Nanobody substitutions against a Winogradskyella peptidylprolyl isomerase

Target, peptidylprolyl isomerase from Winogradskyella sp.: MKYLLSIILIVSIPFVTNAQDKAEEISPQLIEANANDITSEYNKKLFLTGVQLPLFKKKVSEFLYKAEGIKNSLSGKEKLDALYLLQTEEAKYMQDILTQTQYRQYLKLRSNIQPLERS

Starting nanobody, numbered sequentially rather than by an antibody scheme: QVQLQESGGGLVQAGDSLRLSCAASGRLSSTAIMGWFRQAPGKEREFVAASSWNTYYADSVKGRFTISRNNAKNTVYLQMNSLKPEDTAVYYCVAAHFPSSGGGAYYSSKQYWGQGTQVTVSS

All structures and outcomes here were computed, not measured, and real binding may differ.

1. W53L+S108D raised predicted affinity over the starting design and became the template. In CDR2, W53 had packed against target E41, and the smaller leucine lay against both D37 and E41. In CDR3, S108 had only grazed target K71, whereas the aspartate formed a salt bridge with K79. Charge pairing and a closer fit were both plausible contributors.

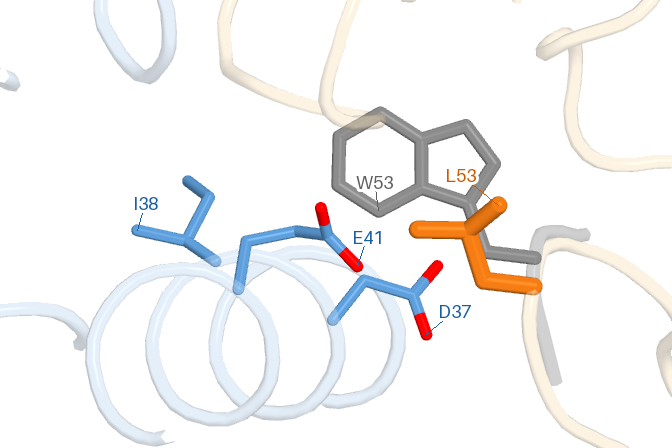
W53L beside target D37, I38 and E41, with the old side chain gray, the new one orange and target residues blue. Here and below, any dashes link polar atoms that lie close in one sampled model; the discussion ignores those that don't recur across predictions.

2. Y106L+Q111F, both in CDR3, was predicted to bind worse than the template. Q111 had hydrogen-bonded to target S27 and packed on I26 and L30. Phenylalanine, lacking the amide, kept only L30. The binder shifted, and L106 left target E117 and R118 for A67, L83 and L116, with backbone bonds to P115 and L116. These additions apparently could not offset losing the S27 bonds and the binder's D108 salt bridge.

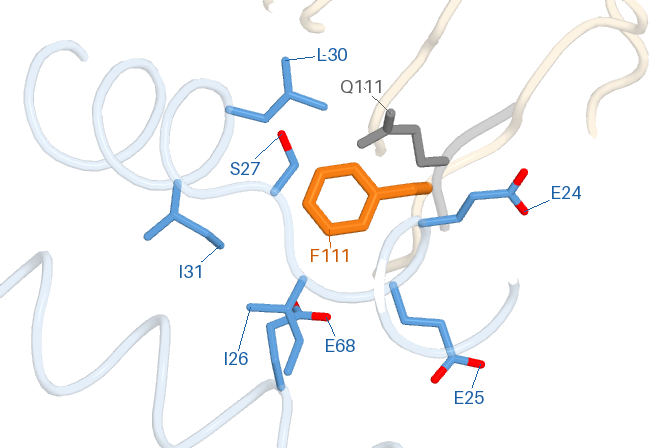
Q111F with target I26, S27 and L30.

3. I33D+Y56F brought a large predicted loss. No reliable pose emerged, so only the old contacts offered clues. I33 in CDR1 had rested on target L30, A33 and N34, a largely nonpolar patch where a carboxylate would be costly to bury. Y56 in CDR2 had hydrogen-bonded to target D37 and the A33 backbone, which phenylalanine's side chain cannot do.

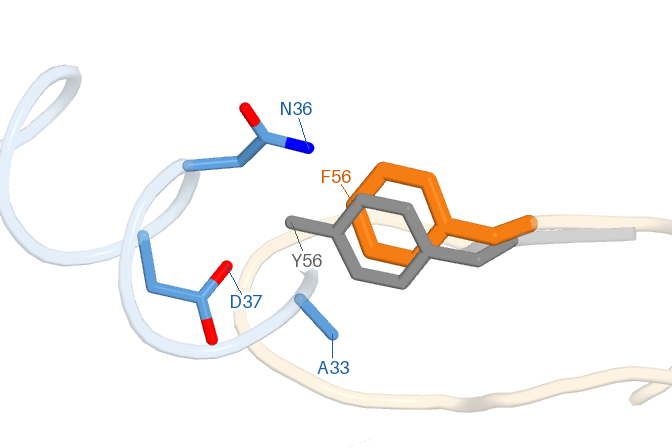
Y56F near target A33, N36 and D37, with the variant laid onto the earlier pose.

4. With V94L+S100Y+D108K in CDR3, the modelled interface deteriorated sharply. In a shifted pose, two marginal positions gained packing, L94 on target L30 and Y100 on I38, I113 and Q114. However, the charge reversal at 108 removed the salt bridge to target K79 and left the lysine just brushing K71 and N72. Placing a positive charge near target lysines may have outweighed the added packing.

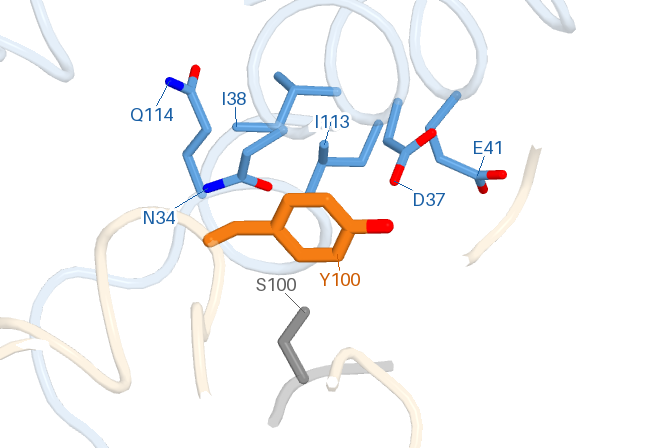
S100Y with target I38, I113 and Q114, the old binder laid onto the new pose.

5. A105S+Y106G+D108S lowered predicted affinity. The pose moved, though binder position 105 still only skimmed target P115. Glycine gave up the tyrosine's packing on target E117 and R118, and S108 traded the K79 salt bridge for a hydrogen bond to E117. The loop seemed to have lost more than it recovered.

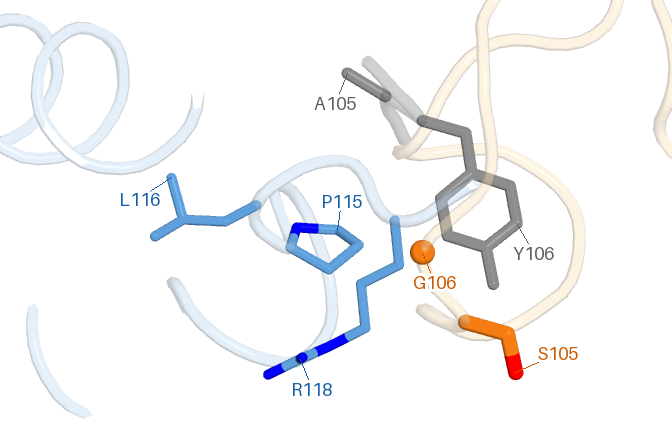
Y106G and A105S near target P115, L116 and R118, the old binder laid onto the new pose.

6. L53F+D108G was predicted to bind much worse. Phenylalanine kept the leucine's contact with target D37 but not E41, and glycine had no side chain to pair with K79. As the binder moved, its framework residue F37 also came off target L30. Either substitution could have been responsible.

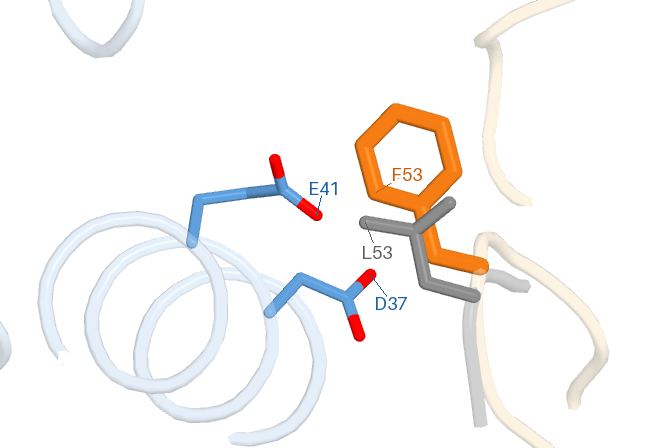
L53F beside target D37 and E41.

7. S52T+G102S+A105V gave a predicted loss. In CDR2, T52 preserved the serine's hydrogen bond to target D37. Binder position 102 had no stable contact before or after, and V105 lost the alanine's faint touch on target P115. These local changes explained little, although binder I33 also lost its packing on target A33 and N34.

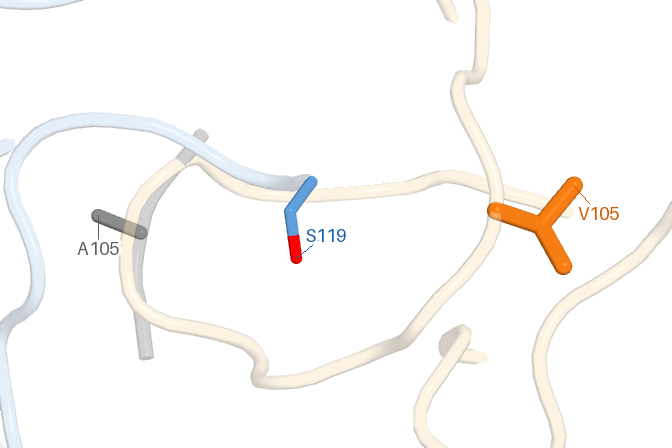
A105V near target S119, the old binder laid onto the new pose.

8. Predicted affinity was far lower with F98H+Y107G+Q111Y, all in CDR3. The binder repositioned, and H98 packed on target D37 where phenylalanine had met N34. G107 exchanged the ring's packing on target L116 for a backbone bond to K71, and the binder's D108 salt bridge disappeared. Like phenylalanine in step 2, Y111 kept target L30 but lost I26 and S27, suggesting that this site suited a slender amide better than a ring.

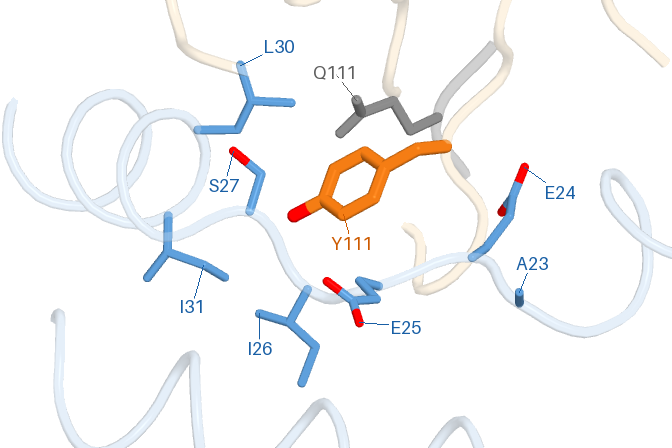
Q111Y with target I26, S27 and L30.

9. The modelled interface deteriorated greatly with N54V+D108G+S109T. In CDR2, valine could not reproduce the asparagine's hydrogen bond to target D37 and made no lasting contact. G108 likewise made none, forfeiting the bridge to target K79. T109 packed on target I26, which serine had only grazed, but this was probably poor compensation for the lost polar interactions.

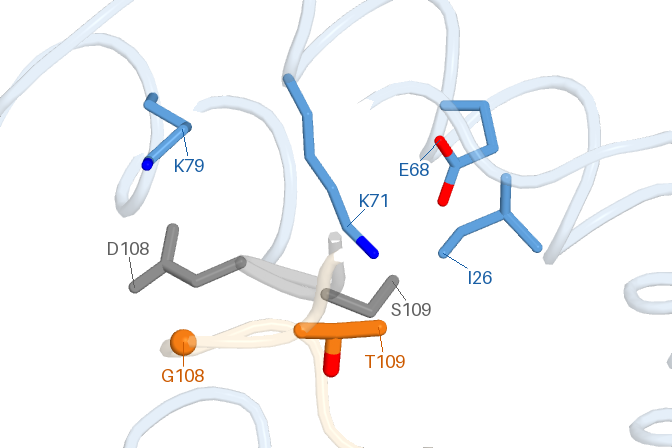
S109T and D108G with target I26, E68, K71 and K79.

10. I33H+A96I+D108W produced a large predicted loss, and no trustworthy pose. Histidine replaced the nonpolar side chain lying on target L30, A33 and N34. Isoleucine added bulk where CDR3's A96 had just reached target I26 and L30, and tryptophan removed the charge paired with K79. Crowding was possible but unconfirmed.

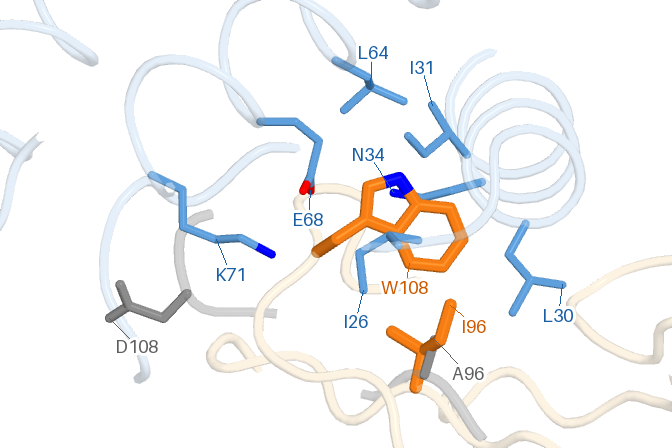
D108W and A96I near target I26, L30, N34 and E68, with the variant laid onto the earlier pose.

11. T31R+A105S+D108L was predicted to bind better and replaced the step 1 design as the template. Position 31 in CDR1 stayed clear of the target, and S105 made only glancing contacts. In a new pose, L108 gave up the salt bridge but packed on target I26 and L30, while its backbone hydrogen-bonded to E68 and K71. Binder Y106 now lay against target A67, L86, Q87, E90, Q114 and L116. The bridge was thus dispensable, perhaps because leucine supplied a hydrophobic anchor instead, though no variant isolated it.

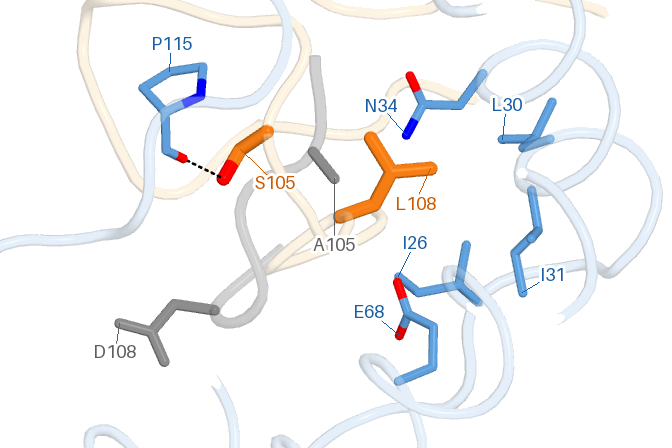
D108L and A105S with target I26, L30, E68 and P115, the old binder laid onto the new pose.

12. Against the new template, G104S+Y106G+L108D lowered predicted affinity. The pose changed, and none of the three CDR3 positions held a stable contact. Position 104 lost its light touch on target I113 and P115, and 106 lost its broad packing and hydrogen bonds to Q87 and E90. Aspartate at 108 left target I26 and L30 without recovering the K79 bridge, so its value appeared to depend on the surrounding loop.

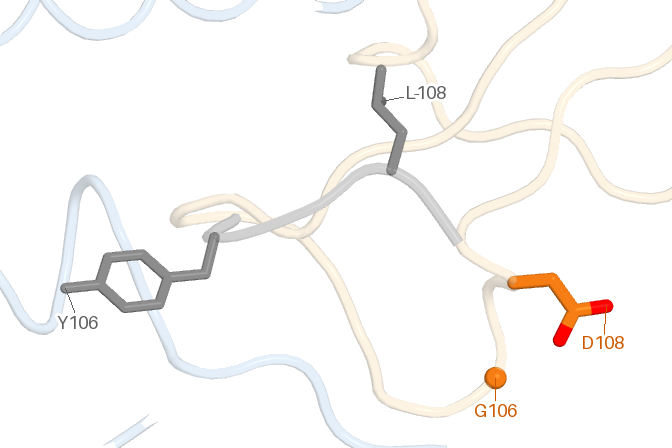
Y106G and L108D, the old binder laid onto the new pose, with no target residue close enough to draw.

13. L53Y+Y56R+Y106N was predicted to bind far worse. Y53 kept the contacts with target D37 but swapped E41 for S40. R56 lost the tyrosine's packing on target A33 and N36 and, despite its charge, did not pair with D37, merely brushing Q29 and E32. N106 lost hold of the target altogether. In the shifted pose, binder S52 and the N54 backbone also lost bonds to D37, suggesting a general loosening of CDR2.

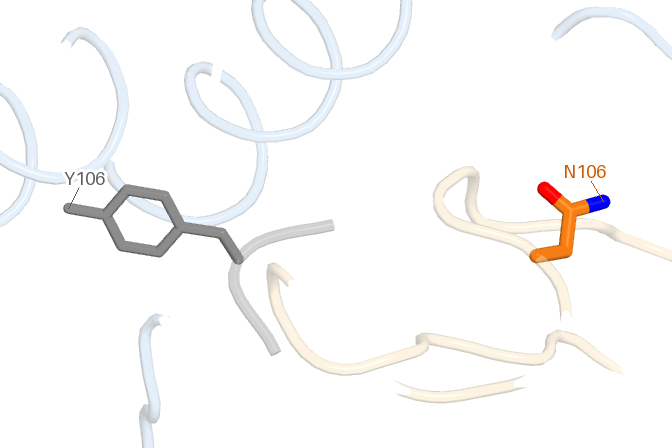
Y106N, the old binder laid onto the new pose, with no target residue near enough to show.

14. With Y106G+Y107S+L108T, the modelled interface deteriorated. Y107 had packed on target A67, E68, K71 and L83 and hydrogen-bonded to K79 and E117, whereas serine scarcely reached K79 and R118. G106 and T108 made no persistent contact, and the binder moved. Shrinking three neighbouring side chains probably left CDR3 too little to grip the helices with.

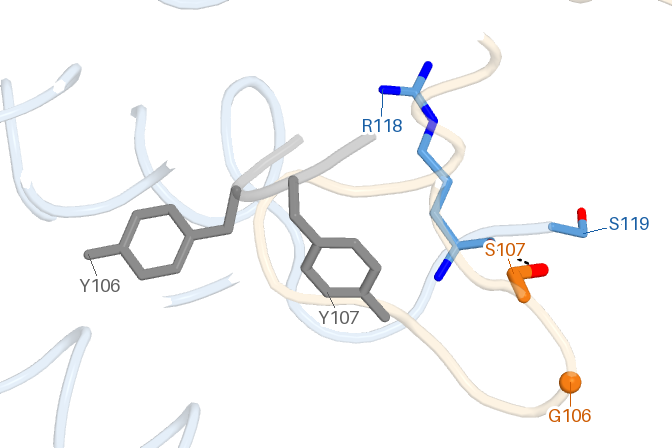
Y106G and Y107S near target R118 and S119, the old binder laid onto the new pose.

15. S52G+H97L+Y106G gave a predicted gain and became the template. G52 lost the serine's hydrogen bond to target D37, and CDR3 position 97 remained out of contact. G106 replaced the tyrosine's extensive contacts with a backbone-to-backbone hydrogen bond to target P115, while binder L108 gained packing on N34 and the S109 backbone bonded to K71. Unlike steps 5, 12 and 14, Y106G here came with both Y107 and L108, which may have anchored the more flexible loop. The gain could not be assigned to one substitution.

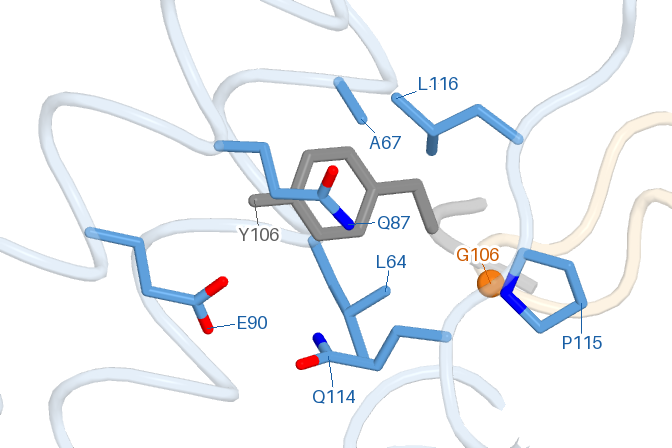
Y106G with target A67, Q87, E90, P115 and L116.

The step 15 design was the best overall, with a confidently modelled interface and much higher predicted affinity than the start. It carried T31R+S52G+W53L+H97L+A105S+Y106G+S108L.

Final nanobody: QVQLQESGGGLVQAGDSLRLSCAASGRLSSRAIMGWFRQAPGKEREFVAASGLNTYYADSVKGRFTISRNNAKNTVYLQMNSLKPEDTAVYYCVAALFPSSGGGSGYLSKQYWGQGTQVTVSS

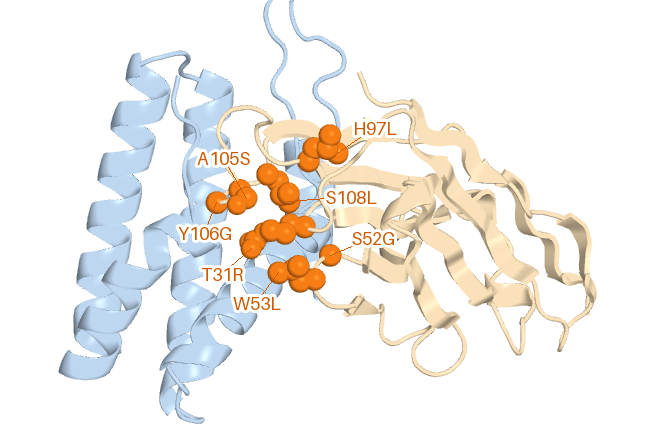
The whole final complex, target pale blue and binder pale orange, with side chains that differ from the start as orange spheres.

The predictions favored nonpolar cover for target I26 and L30, supplied by binder L108 and Q111 and, at L30, also by I33, F37 and V94. Glutamine at 111 additionally hydrogen-bonded to target S27. Target D37 was best served by the neutral hydrogen-bond donors N54 and Y56, with leucine at 53 packing alongside. In CDR3, the favored arrangement placed tyrosine at 107 against target A67, K71, L83 and L116, and small residues at 105 and 106 whose backbones bonded to target P115.

The predictions argued against polar residues at binder position 33, rings at 111, replacing N54 or Y56, and shrinking Y107 or L108. Because every step combined substitutions, these preferences remained inferences about individual positions.